Refining an antibody Fv against a Corynebacterium PemK/MazF family toxin

The target, a type II toxin-antitoxin system toxin, has this sequence: MSTSLRPGQIVWVNLSPTSGKEQAGYRPAVVISGPTYLEVVTDLAVVVPVTRTGQGWENHVKLAALESWAMTEQVRTIARSRITRISGTVTPEELRSIRRWVIDLIDEPPTR

The starting Fv is: VH: EVKLVESEGGLVQPGSSMKFSCTASGFTVGTKEMAWVRQVPGKGLEWVANILANSDNADYLDSLKSRFIISRDNAKNILYLQMSSLKSEDTATYYCARPSLSRQAYYWGQGTTLTVSS VL: DIVMTQSQKFMSTSVGDRVSVTCKASQNIGDGVAWYQQKPGQSPKALIYSASSRHSGVPDRFTGSGSGTDFTLTINNVQSEDLAYFCQQFYTNGHTFGGGTKLEIK

A model of the two together, with the target as the first chain:
């Protein structure tokens, strides 16, 4: 699927089998890479997988659909050829929250 | 709970226009992918159109895209299907539907019947 | 433009039987398939999503299987209200349906 991607889009992807607690299988994910990344790195996108199973983790960002959460700890880069469809976009507030959690899990700013 | 209620159907003549509405409750229609599906009596289901979550982007069955328009009013929580240049083959029960984001299945309304006949 | 084919439009069966309804996709769609039940005068009701996962509240006598192009809905202990079954693909944005399979219960 050749697509013009935008940040915040909900895409459906086949995630390769992985080990441990990494998410795998055919499932929705949220595009979080910025517009410059998407323009320049045309074969890739950075995404956060979505689950229907709430686990109560603070970094699982609830989407407007009350049955699903973006698992920010499972951020990953995918090939765009894995995207089979787009089902919509998250709200700007949801995207901001997802990105904030990803950043904080990787490089938390000093509080002092 | 999710509920979808289509407006009354009708009998119209070929060449007419008609607009169905679908009132949603239990969720915000603007935040979800929404769809219309039709079924000719005694036959299978035919996907007609969808509109994407938090977006005005829409897709249509190729044969219908010149005559049918899907839209919604997020303030009223209503999904619409505008149908123009109606033909006898458009006679069907029309369902308002919501695809599940995570479960790849539709939630369905009760359906409303359009009859296009002289 | 994925075509979903249910080759048997009618199947005769009896209460208590085990029946398999098949659906074939025109291309590999992974597990992107749903199954629905429809009773006369009613809208479709979701049974199975992602080829094999049961929707909430669906009895375990309904089992989905398959991947790629060949998919099966197995109905154990057929009951008198089991009527029509449709498959649907979710692999592309046009979510096309199979033609349906109607059970004729004796």
């Amino acid at each position: 699927m050749s697509t013009s991607l935008r940040p915040g889009q909900i895409v459906w992807v086949n995630l390769s089998p992985t080990s441990g607690k990494e998410q795998a299988g055919y499932r929705p994910a949220v595009v979080i890479s910025g517009p410059t990344y998407l323009e320049v790195v045309t074969d890739l996108a950075v995404v956060v997988p979505v689950t229907r199973t709430g686990q109560g983790w603070e970094n699982h960002v609830k989407l407007a659909a009350l049955e699903s959460w973006a698992m920010t700890e499972q951020v990953r880069t995918i090939a765009r050829s894995r995207i089979t469809r787009i089902s919509g976009t998250v709200t700007p507030e949801e995207l901001r929250s997802i990105r904030r959690w990803v950043i904080d899990l990787i490089d938390e700013p000093p509080t002092r | 709970e999710v509920k979808l209620v289509e407006s009354e159907g009708g009998l119209v003549q070929p060449g007419s226009s008609m607009k169905f509405s679908c009132t949603a409750s239990g969720f915000t229609v603007g935040t979800k992918e929404m769809a219309w599906v039709r079924q000719v009596p005694g036959k299978g289901l035919e996907w007609v159109a969808n509109i994407l979550a938090n977006s005005d982007n829409a897709d249509y069955l190729d044969s219908l895209k010149s005559r049918f328009i899907i839209s919604r009013d997020n303030a009223k929580n209503i999904l619409y299907l505008q149908m123009s240049s109606l033909k006898s083959e458009d006679t069907a029960t029309y369902y308002c539907a919501r695809p599940s984001l995570s479960r790849q299945a539709y939630y369905w309304g009760q359906g409303t019947t359009l009859t296009v006949s002289s | 433009d994925i075509v979903m084919t249910q080759s048997q439009k009618f199947m005769s069966t009896s209460v208590g039987d085990r029946v398999s309804v098949t659906c074939k996709a025109s291309q590999n769609i992974g597990d992107g398939v749903a199954w629905y039940q429809q009773k006369p005068g009613q809208s479709p009701k979701a049974l199975i999503y992602s080829a094999s996962s049961r929707h909430s509240g669906v009895p375990d006598r309904f089992t989905g299987s398959g991947s790629g192009t060949d998919f099966t809905l197995t109905i154990n202990n057929v009951q008198s209200e089991d009527l029509a079954y449709f498959c649907q693909q979710f692999y592309t944005n046009g979510h096309t349906f199979g033609g349906g399979t109607k059970l004729e219960i004796k």

Residues are numbered sequentially along each chain, without an antibody numbering scheme. Binder residues carry the prefix VH or VL, and unprefixed residues belong to the target. The site includes a strand running from T84 to G88, the adjoining loop at T89, neighboring strand residues such as W12, Y26 and E67, a helical turn at A64 to L66, and the loop residue R52. All structures and binding effects here are computed estimates that would need confirming by experiment. Each candidate is compared with the baseline, the best design so far.

The first candidate combines VH S55→T in CDR-H2 with VH R103→K in CDR-H3. The serine has no steady contact, while the arginine lies against R52, positive charge beside positive charge. Following these replacements, the Fv is predicted to bind more strongly. VH T55 packs against T89, and VH K103 makes no lasting contact. Added packing and reduced repulsion could each contribute. Both replacements enter the baseline.

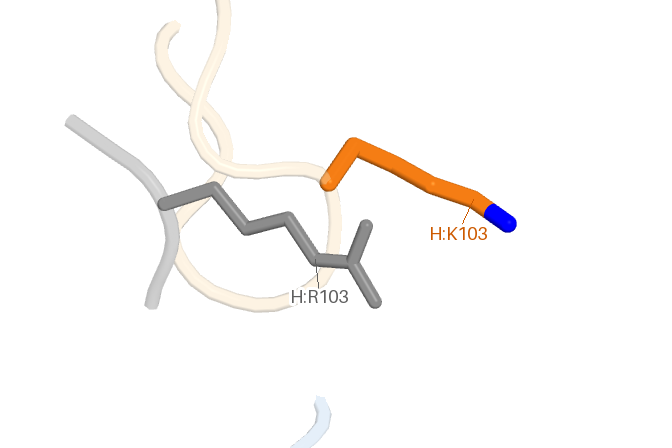
VH R103→K, with the old binder laid onto the new pose and no target residue near enough to draw; close-ups show old side chains in gray, new ones in orange and target residues in blue. Throughout, dashed lines are the polar contacts of just the one model drawn; the text goes by what most predictions agree on, which may be fewer bonds.

Next come VH E33→H and VH N54→L. The glutamate, in CDR-H1, forms a salt bridge with R85, and the asparagine rests on T89 and hydrogen-bonds to its backbone. The computed call is far worse. No reliable pose emerges, so there are no new contacts to read. Histidine lacks the negative charge and leucine cannot hydrogen-bond through its side chain, so two polar anchors may be lost together.

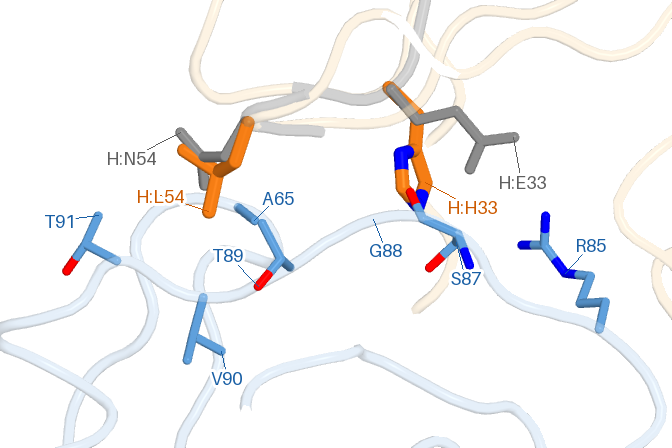
VH N54→L and VH E33→H laid onto the earlier pose, near R85, S87 and T89.

Another candidate pairs VH N54→I with VL T92→D in CDR-L3. The asparagine holds the T89 backbone, whereas the threonine only grazes Y26, T84 and R85. Relative to the baseline, this candidate is predicted to bind far worse. The model cannot place it with confidence. Losing the asparagine's hydrogen bond is again a plausible cause, though the new charge may also matter.

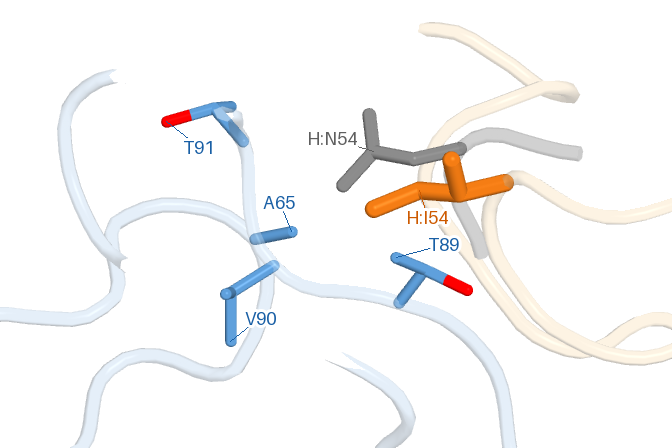
VH N54→I, with A65, T89, V90 and T91.

VH S100→Y replaces a serine with no steady contact, and VL H95→E replaces a histidine that packs and hydrogen-bonds with R85. With both in place, the Fv is expected to bind about as strongly as before. The tyrosine packs and hydrogen-bonds with R52, and the glutamate makes a salt bridge with R85. However, VH L101 leaves P28 and L66, and VH Q104 leaves R52. Gains and losses may cancel, and the baseline stays.

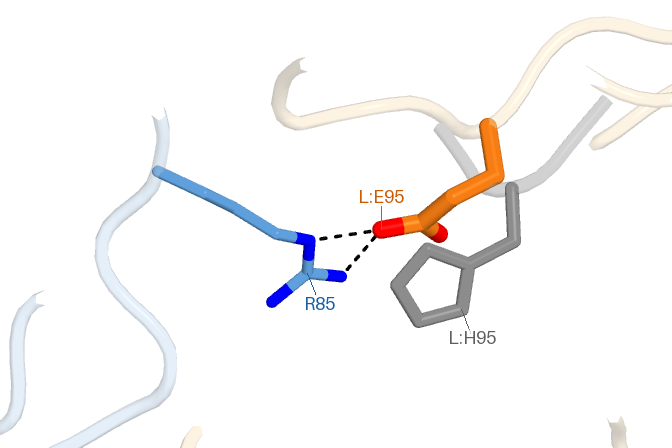
VL H95→E beside R85.

Within CDR-H3, VH S100→D is tried with VH L101→R. The serine is free of regular contacts, while the leucine sits on W12, P28 and L66. The prediction is far worse, with no dependable pose. Those three residues form a nonpolar patch, where burying a charged arginine would likely be costly. The aspartate's share is unknown.

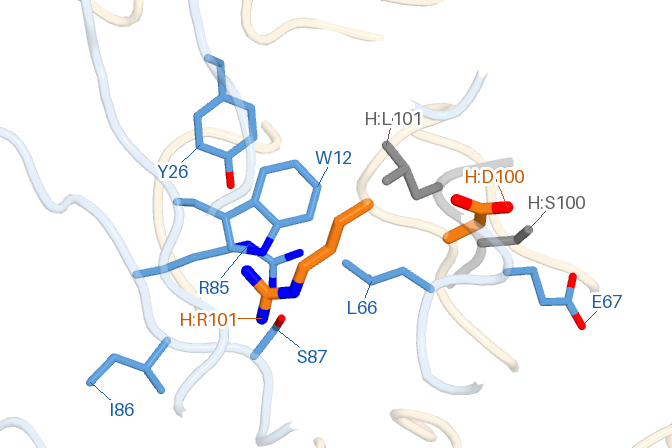
VH L101→R and VH S100→D laid onto the earlier pose, near W12, L66, E67 and R85.

The following candidate carries VH E33→M and VL Y49→D. The glutamate pairs with R85, and the framework tyrosine packs and hydrogen-bonds with R52. Compared with the baseline, this candidate is predicted to bind worse. The methionine lies against S87, and the aspartate forms a salt bridge with R52. That exposed charge pair apparently cannot repay the loss of the R85 bridge and the ring's packing.

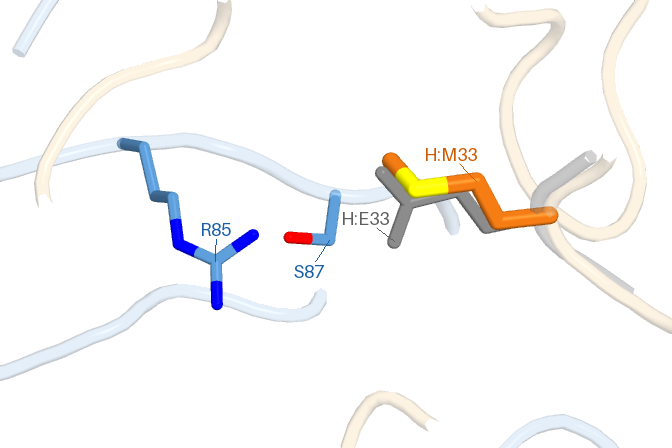
VH E33→M, with R85 and S87.

VH K32→W comes with VH L52→Q. The lysine hydrogen-bonds to the A64 backbone, lies along A65 and E67, and forms a salt bridge with E67; the leucine touches S87. After these replacements, modelled binding is weaker. The pose shifts, leaving tryptophan on A65 and glutamine on I86. VH R98 also loses its salt bridge with E67, so this acidic residue is stripped of both positive partners, a likely cost.

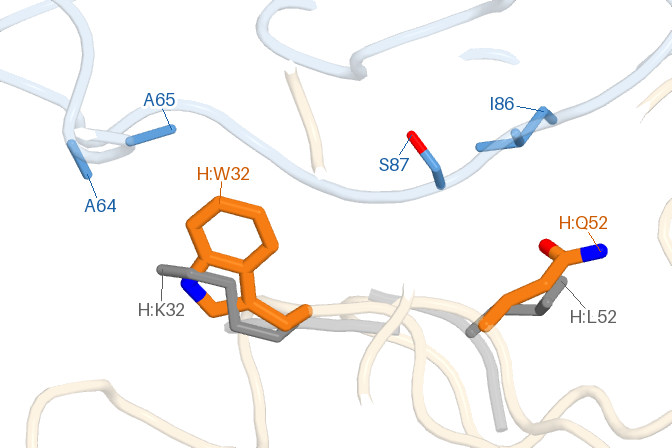
VH K32→W and VH L52→Q, with the old binder laid onto the new pose, near A64, A65, I86 and S87.

Now VH N54→L is combined with VL Y91→W. The asparagine bonds to the T89 backbone, while the tyrosine packs against N14, Y26 and T84 and hydrogen-bonds with N14 and T84. The computed verdict is far worse, and no trustworthy pose is found. Tryptophan may be too bulky here. Yet every candidate with a nonpolar VH 54 has fared this way despite different accompanying replacements, which casts suspicion on losing the asparagine.

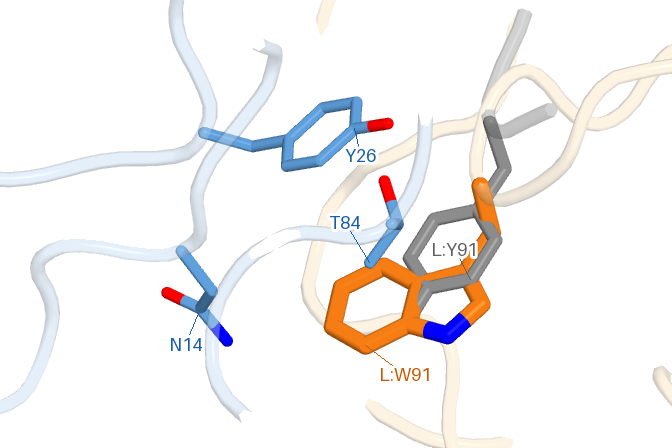
VL Y91→W, with N14, Y26 and T84.

In CDR-L3, VL Y91→H joins VL H95→E. The tyrosine spans N14, Y26 and T84, and the histidine engages R85. Against the baseline, this candidate is expected to bind worse. VL H91 keeps Y26 and T84 and adds a hydrogen bond to Y26, but loses N14; VL E95 again pairs with R85. Since that glutamate appeared in a neutral candidate, the smaller ring is the likelier culprit, although the comparison does not isolate it.

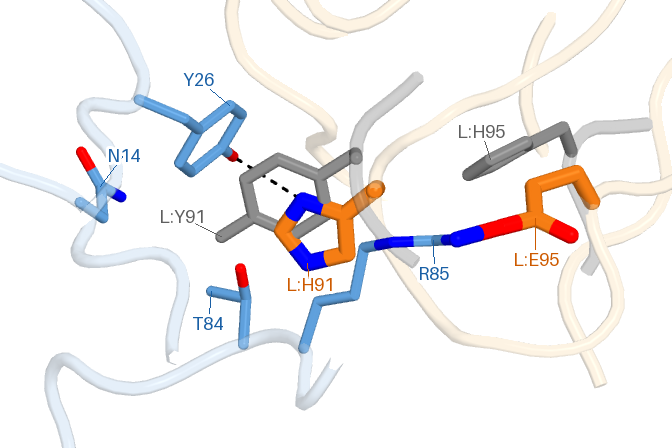
VL Y91→H and VL H95→E, with N14, Y26, T84 and R85.

VL G30→A, in CDR-L1, is tested with VL N93→Q. The glycine has no steady contact, and the asparagine lies against R85 and hydrogen-bonds to the I86 backbone. Following these changes, the Fv is predicted to bind more strongly. The alanine just brushes N14 and Y26, while the glutamine keeps the asparagine's interactions. The contacts do not explain the gain, though a longer amide might reach I86 more comfortably. Both are carried forward.

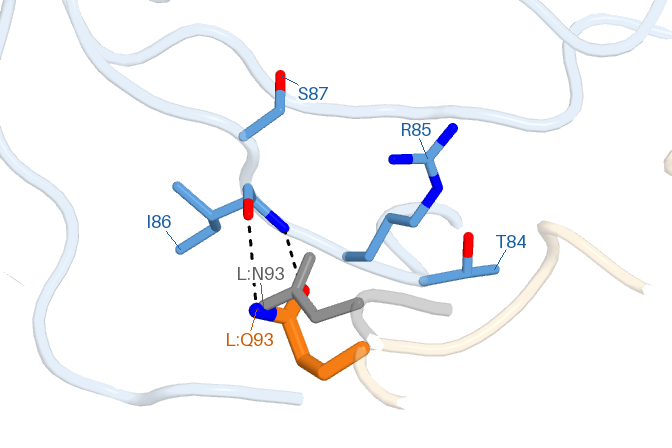
VL N93→Q, with T84, R85, I86 and S87.

The next pair is VH R98→I and VH L101→N. The arginine forms a salt bridge with E67, and the leucine now touches W12, L66 and S87. The predicted call is far worse, without a credible pose. The pair removes a charge facing an acid and puts a polar group on a largely nonpolar patch, and either mismatch could be responsible.

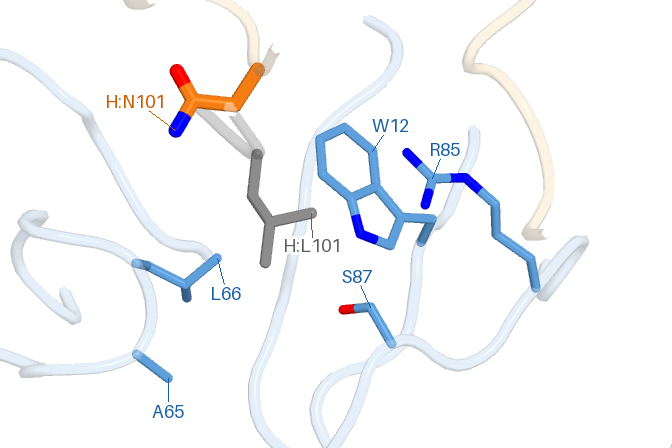
VH L101→N laid onto the earlier pose, near W12, L66, R85 and S87.

VH L52→Y is paired with VL T92→G. The leucine packs against S87, and the threonine only skims T84 and R85. Relative to the baseline, this candidate is predicted to bind far better. The tyrosine stays on S87, while VL G92 and VL Q93 both gain backbone hydrogen bonds to R85, and VL F90 loses its own. VH S102 also gains a hydrogen bond to E67. Glycine may let CDR-L3 settle around R85 while the ring covers the strand more fully, but their contributions cannot be separated. Both join the baseline.

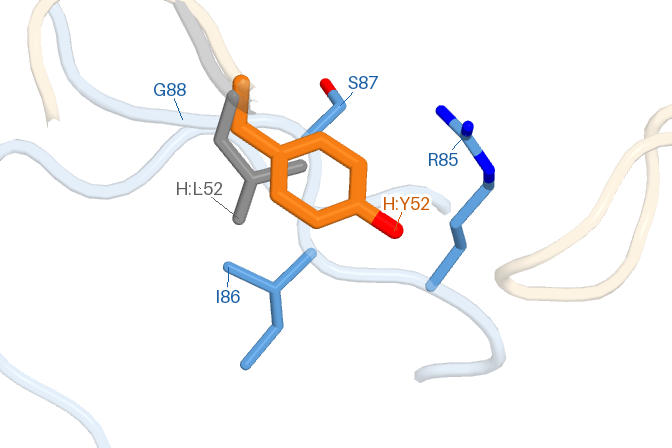
VH L52→Y, with R85, I86, S87 and G88.

Then come VH T55→V and VH S100→N. The threonine rests on G88 and T89, and the serine is marginally in touch with E67. With these replacements, predicted binding is much weaker. Valine scarcely reaches G88 and T89, and asparagine finds no steady partner. The backbone bond between VH A53 and S87 disappears, as does the bond from VH S102 to E67. Small substitutions may thus unsettle neighbors in both loops.

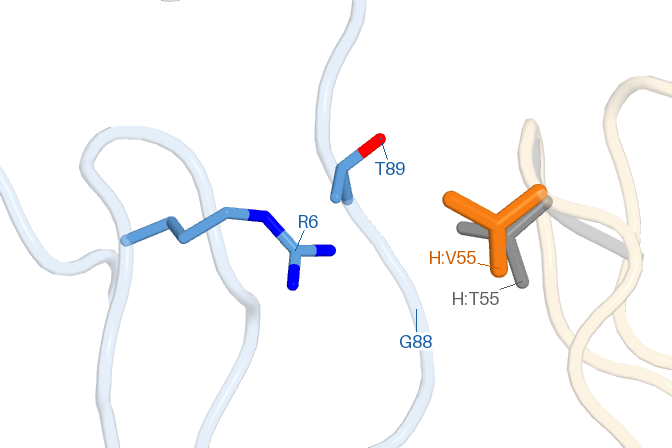
VH T55→V, with R6, G88 and T89.

VH Y52→N replaces the ring on S87, and VL Y49→E replaces the tyrosine hydrogen-bonded to R52. The computed call is worse. The asparagine touches S87 and G88 and the glutamate pairs with R52, but the bonds from VL G92 to R85 and VH S102 to E67 are lost. Once more, a salt bridge to R52 seems insufficient to offset losses elsewhere.

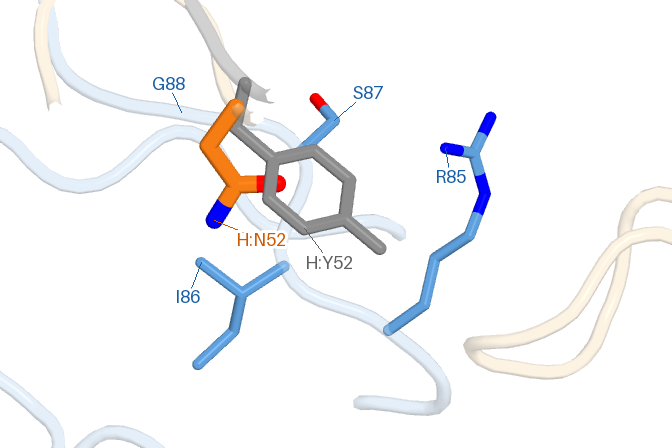
VH Y52→N, with R85, I86, S87 and G88.

Another candidate combines VH Y52→W with VL Q93→N. The tyrosine lies on S87, while the glutamine packs against R85 and hydrogen-bonds with both R85 and I86. Compared with the baseline, this candidate is predicted to bind far worse. Tryptophan spreads across I86 to G88 and bonds to the I86 backbone, but the asparagine retains only its packing on R85. The shorter amide may fall short in this pose, or the larger ring may displace it.

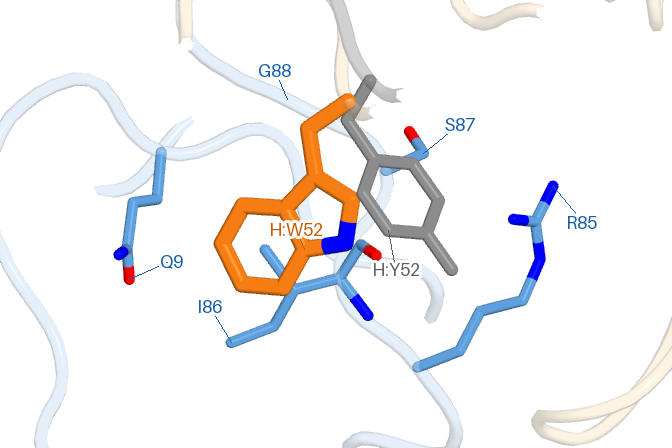
VH Y52→W, with Q9, R85, I86, S87 and G88.

VL Q93→N is next tried with VL H95→K. Both original residues pack and hydrogen-bond with R85, and the glutamine also holds I86. Following this pair, the Fv is expected to bind much more weakly. The asparagine hardly touches the target, the lysine places positive charge beside R85, and VH E33 loses its salt bridge. Repulsion plausibly disturbs the whole network around this arginine.

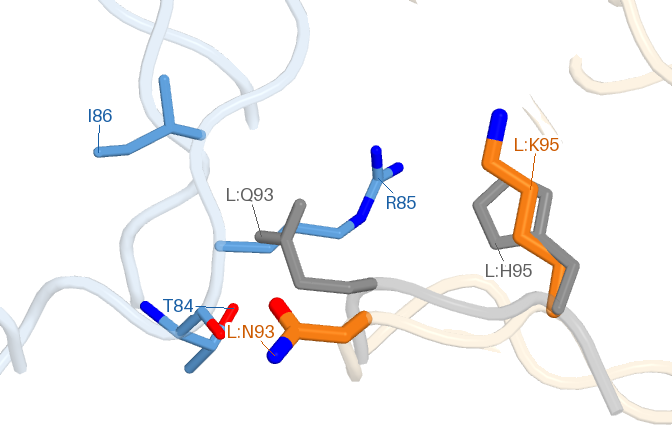
VL Q93→N and VL H95→K, with T84, R85 and I86.

VH N50→R accompanies VL Y91→K. The asparagine sits at the edge of contact with R85, and the tyrosine packs against Y26 and T84, bonding to both through its backbone. The modelled outcome is far worse, and the pose is uncertain. An arginine near R85 would likely be repelled, while lysine offers no flat ring to lay against Y26.

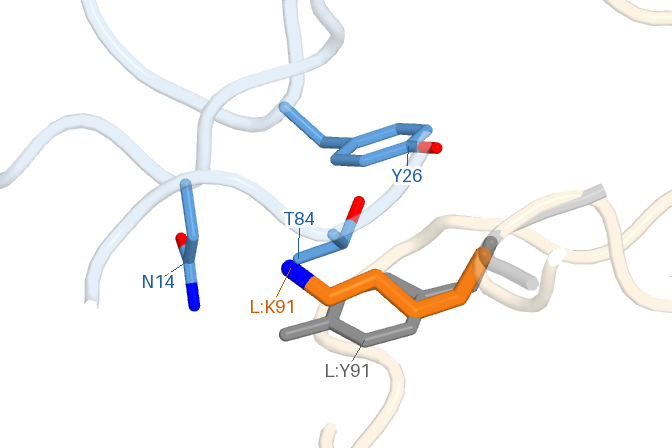
VL Y91→K laid onto the earlier pose, near N14, Y26 and T84.

In CDR-H2, VH Y52→H is combined with VH A53→T. The tyrosine touches S87, and the alanine makes backbone-to-backbone hydrogen bonds with S87 and T89. Relative to the baseline, this candidate is expected to bind far worse. Histidine contacts I86 to G88, and threonine keeps the backbone bonds and adds another to T89. Local contacts do not explain the drop, though VH K32 and VH S102 lose contacts with E67 and VH Q104 leaves R52, suggesting a cost farther away.

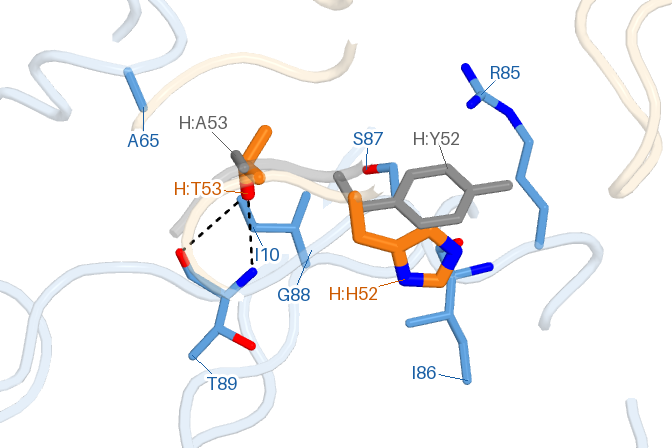
VH A53→T and VH Y52→H, with R85, I86, S87, G88 and T89.

The best design overall carries VH L52→Y, VH S55→T, VH R103→K, VL G30→A, VL N93→Q and VL T92→G. It is predicted to bind far better than the starting Fv, with a confidently modelled interface.

Its sequence is: VH: EVKLVESEGGLVQPGSSMKFSCTASGFTVGTKEMAWVRQVPGKGLEWVANIYANTDNADYLDSLKSRFIISRDNAKNILYLQMSSLKSEDTATYYCARPSLSKQAYYWGQGTTLTVSS VL: DIVMTQSQKFMSTSVGDRVSVTCKASQNIADGVAWYQQKPGQSPKALIYSASSRHSGVPDRFTGSGSGTDFTLTINNVQSEDLAYFCQQFYGQGHTFGGGTKLEIK

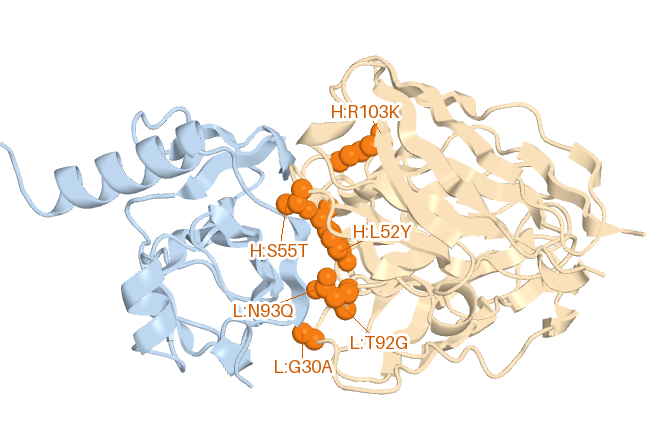
The final complex, with the target in pale blue, the binder in pale orange and side chains that differ from the start as orange spheres.

The predictions favor a binder that grips the stretch from T84 to T89 with both chains. R85 is best served by the negative charge of VH E33, the backbone of a glycine at VL 92, and the polar side chains VL Q93 and VL H95, with the glutamine also reaching I86. Farther along, the favored arrangement is tyrosine at VH 52 over S87, alanine at VH 53 pairing backbone with backbone, asparagine at VH 54 bonding to T89, and threonine at VH 55. Around this core, VL Y91 supplies a ring for Y26 and T84, VH L101 supplies nonpolar packing near P28 and L66, and VH K32 and VH R98 supply positive charge for E67.

The predictions argue against positive charge beside R85 and perhaps R52, nonpolar residues at VH 54, polar or charged residues at VH 101, and trading away the tyrosines at VH 52, VL 49 and VL 91. New salt bridges bring no net predicted gain in these candidates. Because every replacement is tested in a pair, these preferences remain inferences, firmest where different pairings point the same way.